# Substitutions in a minibinder against a DUF7344 domain-containing protein

The target is a DUF7344 domain-containing protein: MDQTSANRMEAACSLLAESERRFLLYQLAGERSANLEDLIAQVAAWELDARADAIDKEVRQRVYVSLVHNHLPRLEDYDIIEYDLRSGDIVLAEGFEDIKPLLEQFRQTEAESELRERPPL

The starting design is a 64-residue minibinder: SRESLDAIFAILLEALREVFESKGGSPEVRELFEELEEAVEQEDISEEEFKSFLAEIIELYRSQ

The target's site is mostly helical. It includes nonpolar Met9, Cys13, Ala17 and Phe106, polar Ser19 and Tyr78, and acidic Glu10, Glu18 and Glu117. The binder meets it mainly with its first and third helices. Every structure and every change in affinity described here is calculated, with none measured. Each trial is compared with the baseline, the best design up to that point.

## Ala15 to Ile

What happens when the binder's Ala15 becomes Ile? Predicted affinity is about the same, so the baseline stays. Alanine packs against target Met9, and isoleucine also reaches Cys13 and Leu102. Losses elsewhere, including the hydrogen bond from binder Arg62 to target Tyr78, may offset the extra packing.

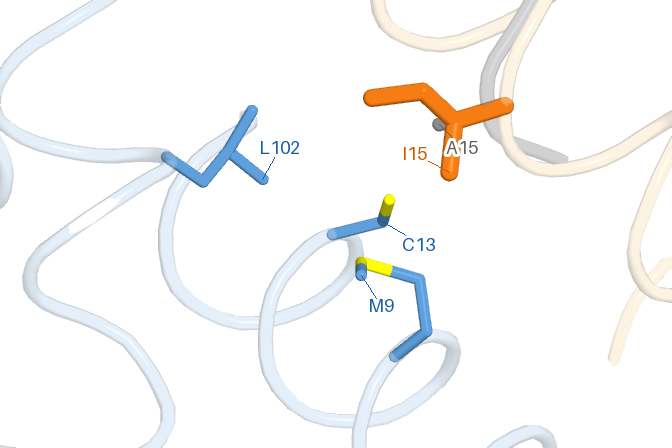
Ala15 to Ile, with the old side chain gray, the new one orange, and target Met9, Cys13 and Leu102 blue. Here and below, any dashes link polar atoms that lie close in one sampled model; the description keeps to bonds found in a majority of the models.

## Glu47 to Ser and Ile58 to Met

How does the binder fare with Glu47 to Ser and Ile58 to Met? The calculation strongly disfavors the pair and finds no reliable pose. In the baseline, Glu47 hydrogen-bonds to target Ser19, and Ile58 rests on target Glu10 and Ser14. Serine may be too short or methionine too flexible, but their effects cannot be separated.

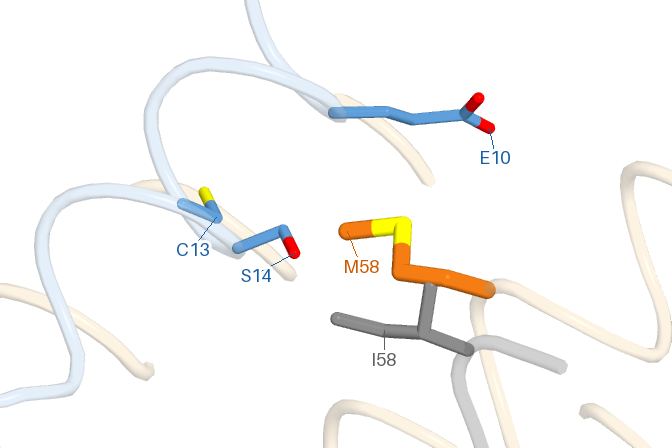
Ile58 to Met beside target Glu10, Cys13 and Ser14.

## Ile11 to Trp and Ser22 to Met

What follows from changing binder Ile11 to Trp and Ser22 to Met? Predicted affinity falls sharply, and the binder's placement becomes uncertain. Ile11 lies against target Gln105, Phe106 and Thr109, while Ser22 only grazes Met1 and Ala6. Both replacements are bulkier, and either could crowd the interface.

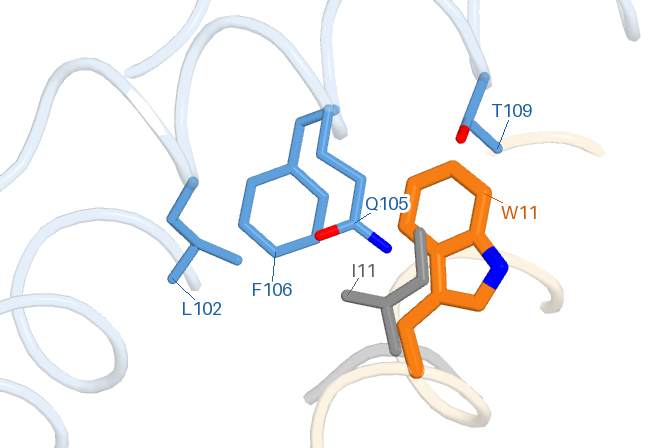
Ile11 to Trp, overlaid on the earlier design's pose, with target Leu102, Gln105, Phe106 and Thr109.

## Val19 to Met

What does Val19 to Met do in the binder's first helix? It is heavily disfavored by the calculation. Methionine keeps valine's partners, target Ala6 and Met9, while binder Tyr61 leaves target Glu10 and other contacts form. The longer chain may nudge the binder out of position, though the contacts hardly explain so large a loss.

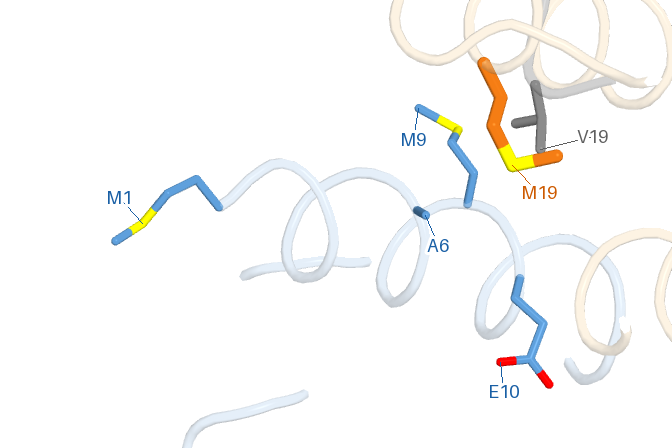
Val19 to Met among target Met1, Ala6, Met9 and Glu10.

## Glu47 to Arg

What comes of changing the binder's Glu47 to Arg? Predicted affinity falls steeply, with no dependable pose. Glutamate can accept a hydrogen bond from target Ser19, whereas arginine is a donor, and its positive charge may be unwelcome near target Arg22. Together with the serine variant, this suggests that the acceptor matters.

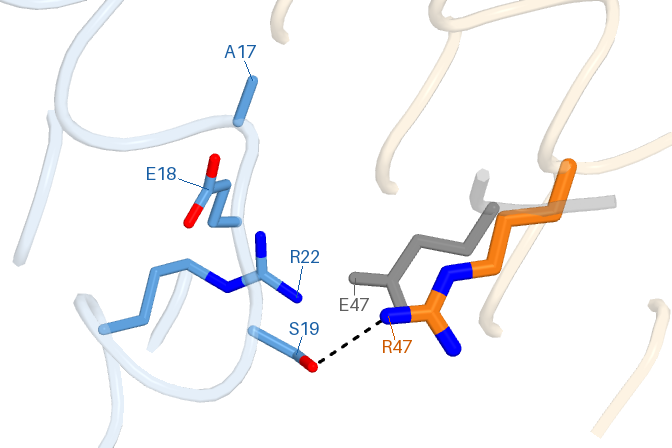
Glu47 to Arg near target Ala17, Glu18, Ser19 and Arg22.

## Leu16 to Ile

How does binder Leu16 to Ile compare? The calculation disfavors it by a wide margin and cannot place the binder with confidence. Leu16 packs against target Cys13. Isoleucine is the same size but branches next to the backbone, which may spoil that fit or strain the first helix.

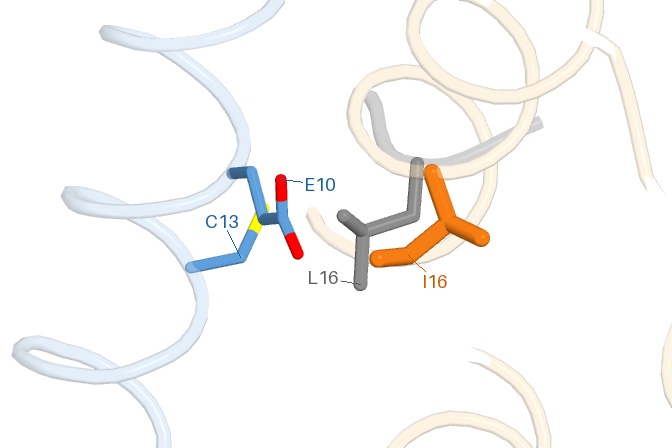
Leu16 to Ile beside target Glu10 and Cys13.

## Ala7 to Lys

What is the effect of Ala7 to Lys on the binder? Predicted affinity rises, and Lys7 joins the baseline. Alanine scarcely reaches target Thr109 and Ser113, whereas lysine packs against Thr109, as binder Ile8 now does too. That packing seems to outweigh the like charge of nearby target Arg116.

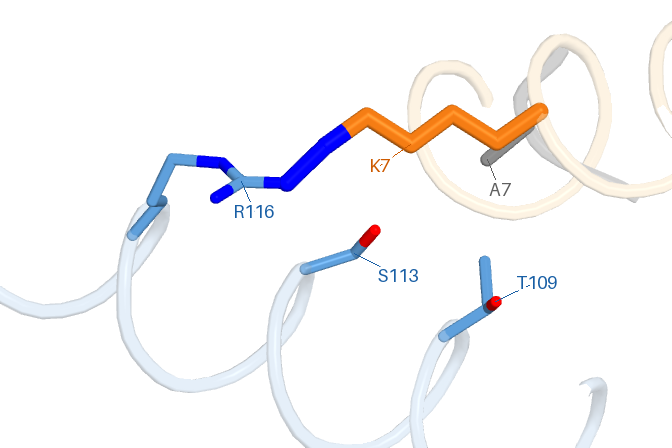
Ala7 to Lys with target Thr109, Ser113 and Arg116.

## Lys51 to Val

How does Lys51 to Val perform in the binder's third helix? The calculation favors it, and Val51 is carried forward. Lysine forms a salt bridge with target Glu18 in the starting design but only packs against it in the current baseline. Valine keeps that contact and adds Ala17, so a compact nonpolar group appears to suit this spot.

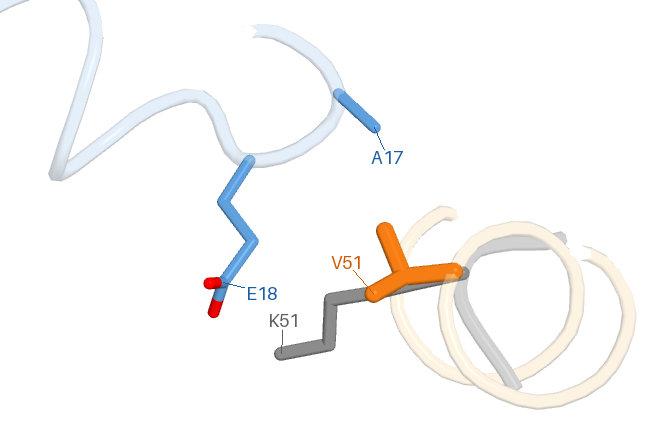
Lys51 to Val against target Ala17 and Glu18.

## Val19 to Met with Lys7 and Val51 in place

What does binder Val19 to Met do on this baseline? Again, predicted affinity falls a long way. Methionine keeps target Ala6 but trades Met9 for Glu10, which binder Tyr61 once more ceases to touch. The repeat suggests that a long side chain here disturbs the neighboring packing.

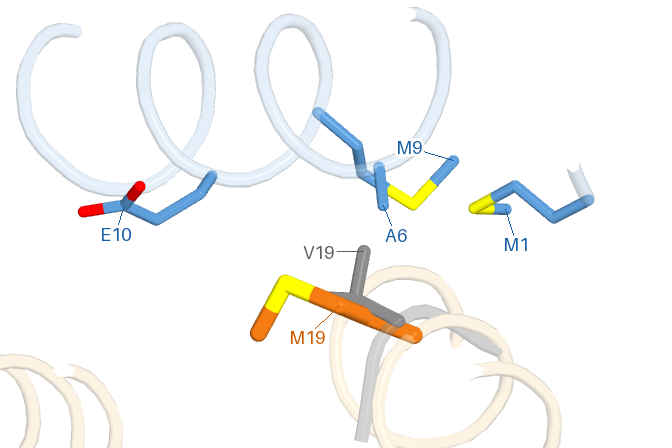
Val19 to Met with target Met1, Ala6, Met9 and Glu10.

## Leu5 to Gln

What changes when binder Leu5 becomes Gln? Predicted affinity holds roughly level, and the substitution is not kept. Neither residue makes a lasting contact with the target, which probably explains why a polar side chain is tolerated.

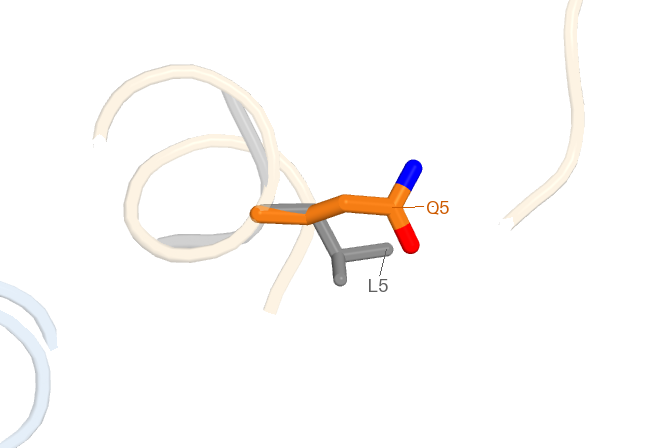
Leu5 to Gln, with no target residue close enough to be drawn.

## Ile8 to Ser

How does the binder respond to Ile8 to Ser? A large fall in predicted affinity follows. Isoleucine spans target Arg22, Phe106, Thr109 and Glu110, while serine retains only Phe106. The small polar group probably leaves a gap where the aromatic ring and its neighbors were covered.

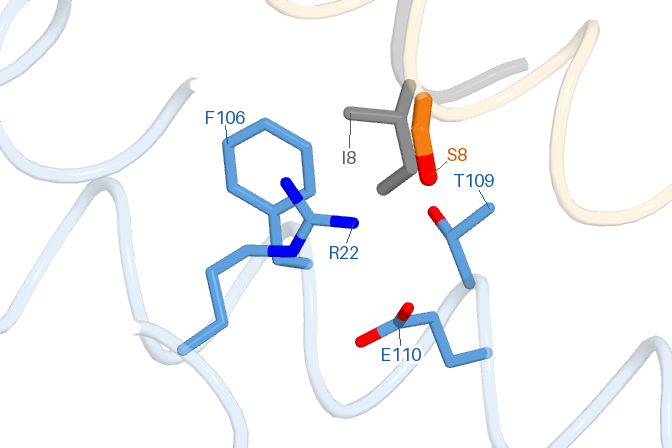
Ile8 to Ser among target Arg22, Phe106, Thr109 and Glu110.

## Arg62 to Leu

Where does Arg62 to Leu leave the binder? It is strongly disfavored by the calculation. Arginine packs against target Glu10, forms a salt bridge with it and hydrogen-bonds to Tyr78. Leucine does none of this and merely brushes target Asn7. Those links are evidently worth more than relief from the like charge of target Arg74.

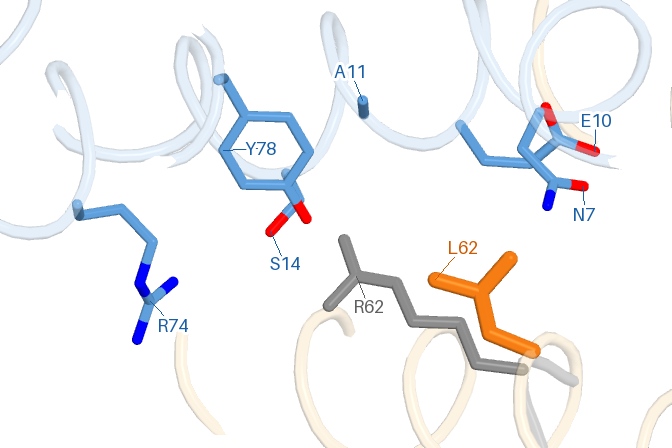
Arg62 to Leu near target Asn7, Glu10, Ala11, Ser14, Arg74 and Tyr78.

## Ser1 to Glu and Glu18 to Asp

What results from binder Ser1 to Glu together with Glu18 to Asp? Predicted affinity falls markedly. Ser1's hydrogen bond to target Glu117 gives way to a meeting of negative charges, and the shorter Asp18 loses glutamate's contact with target Met1. Either could contribute.

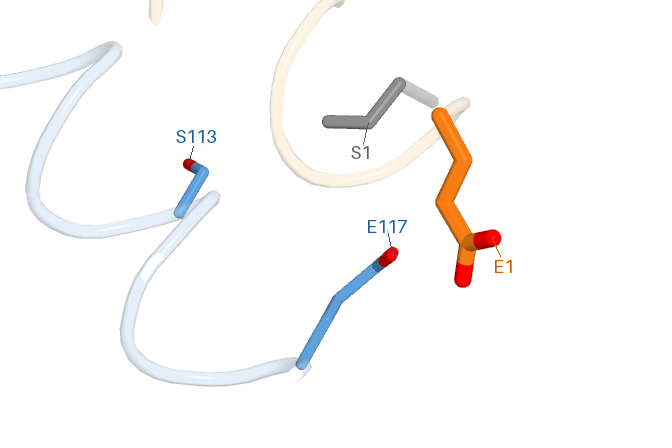
Ser1 to Glu beside target Ser113 and Glu117.

## Ser4 to Asn and Val19 to Thr

How do Ser4 to Asn and Val19 to Thr work together in the binder? The pair is disfavored by the calculation. Asn4 hydrogen-bonds to target Glu110 and packs against it and Ser113, which serine only skims. Thr19 keeps target Ala6 but loses Met9. Placing a hydroxyl in that nonpolar patch may cost more than asparagine gains, though neither is tested alone.

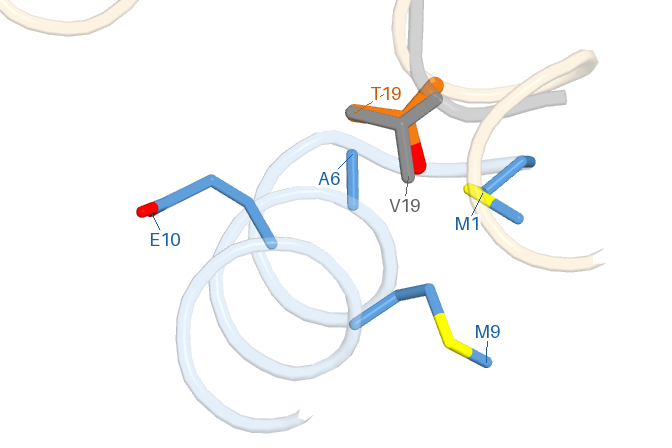
Val19 to Thr near target Met1, Ala6, Met9 and Glu10.

## Lys7 to Asp and Ala15 to Trp

What about changing binder Lys7 to Asp and Ala15 to Trp? Predicted affinity falls greatly, and no trustworthy pose emerges. Aspartate might attract target Arg116, but it is shorter than the lysine that packs on Thr109 and is less suited to a helix. Tryptophan may overfill the space by target Met9 that accommodates isoleucine. The cause remains unresolved.

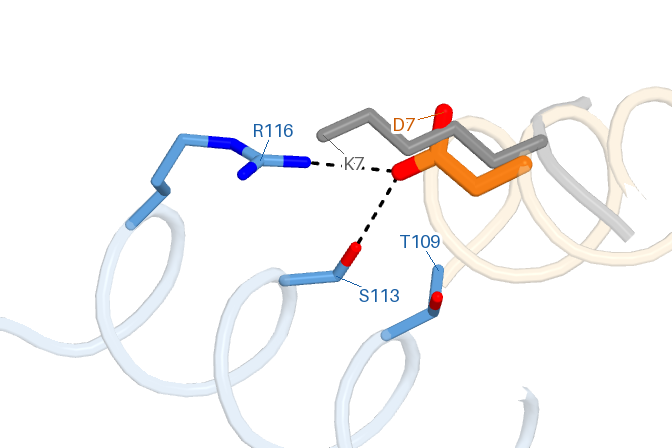
Lys7 to Asp with target Thr109, Ser113 and Arg116.

## Leu12 to Ile and Lys23 to Gln

What do Leu12 to Ile and Lys23 to Gln do for the binder? Predicted affinity rises, and both enter the baseline. Ile12 keeps leucine's partners, target Cys13, Ala17 and Phe106. Where Lys23 has no persistent contact, Gln23 hydrogen-bonds to the backbone of target Met1 and packs against Gln3 and Ala6. Those additions could explain the gain, but so could a better fit at position 12.

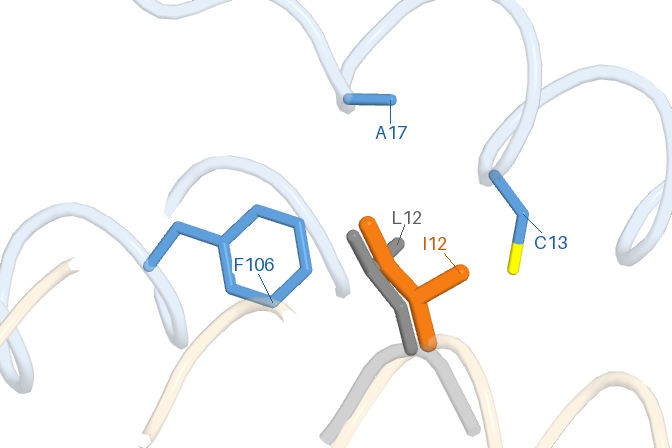
Leu12 to Ile against target Cys13, Ala17 and Phe106.

## Leu54 to Tyr

How does binder Leu54 to Tyr turn out? Predicted affinity falls. Leucine only skirts target Cys13 and Ala17, while tyrosine packs against Cys13 and Ser14 and hydrogen-bonds to the backbone of Glu10 and Ser14. However, binder Leu16, Val19 and Ile58 lose contact with target Cys13, Met1 and Ser14 respectively, so the ring may displace more useful packing than it adds.

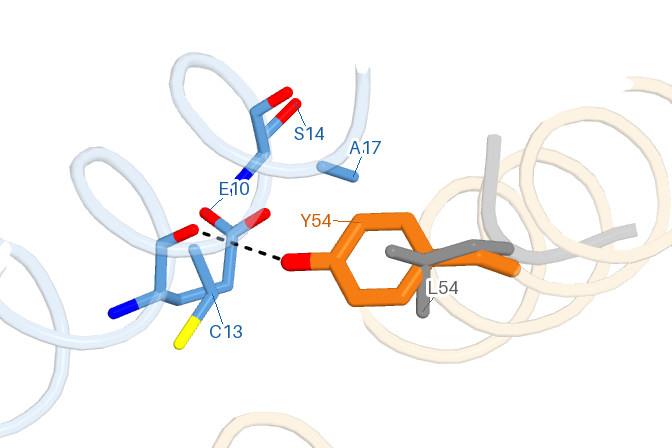
Leu54 to Tyr among target Glu10, Cys13, Ser14 and Ala17.

## What this target wants from a binder

The best design carries Ala7 to Lys, Leu12 to Ile, Lys23 to Gln and Lys51 to Val. Its interface is modelled with confidence, and its predicted affinity is far above that of the start.

Its sequence is: SRESLDKIFAIILEALREVFESQGGSPEVRELFEELEEAVEQEDISEEEFVSFLAEIIELYRSQ

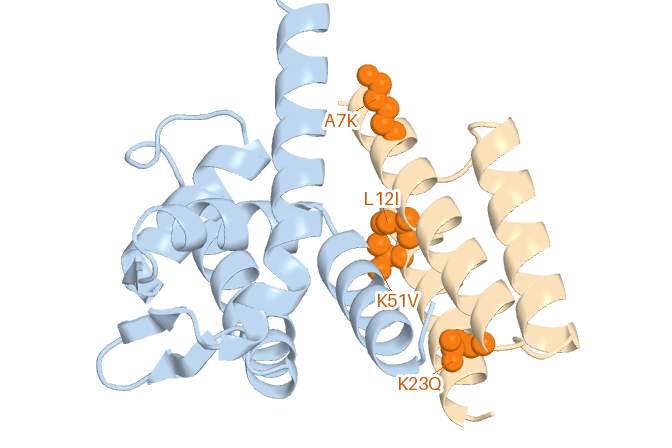
The final complex, with the target pale blue, the binder pale orange, and side chains that differ from the start as orange spheres.

The predictions favor a row of medium-sized nonpolar side chains on the binder's first helix: Ile8, Ile11 and Ile12 around target Phe106, Leu16 on Cys13, and Val19 on Ala6 and Met9. On the third helix, they favor compact Val51 against target Ala17 and Glu18, with Ile58 retained over Glu10 and Ser14.

Around this core, they favor polar groups with the right reach. Binder Glu47 hydrogen-bonds to target Ser19, Arg62 engages Glu10 and Tyr78, and Lys7 lies on Thr109. At the ends of the site, the best design uses uncharged Ser1 to bond with target Glu117 and Gln23 to bond with the Met1 backbone.

The predictions argue against serine at binder position 8, isoleucine at 16, methionine at 19, arginine at 47, tyrosine at 54 and leucine at 62. Tryptophan at 11 or 15, threonine at 19 and an acid facing target Glu117 are also suspect, though each is tried only in a pair. Added contacts seem to help only when the existing fit survives.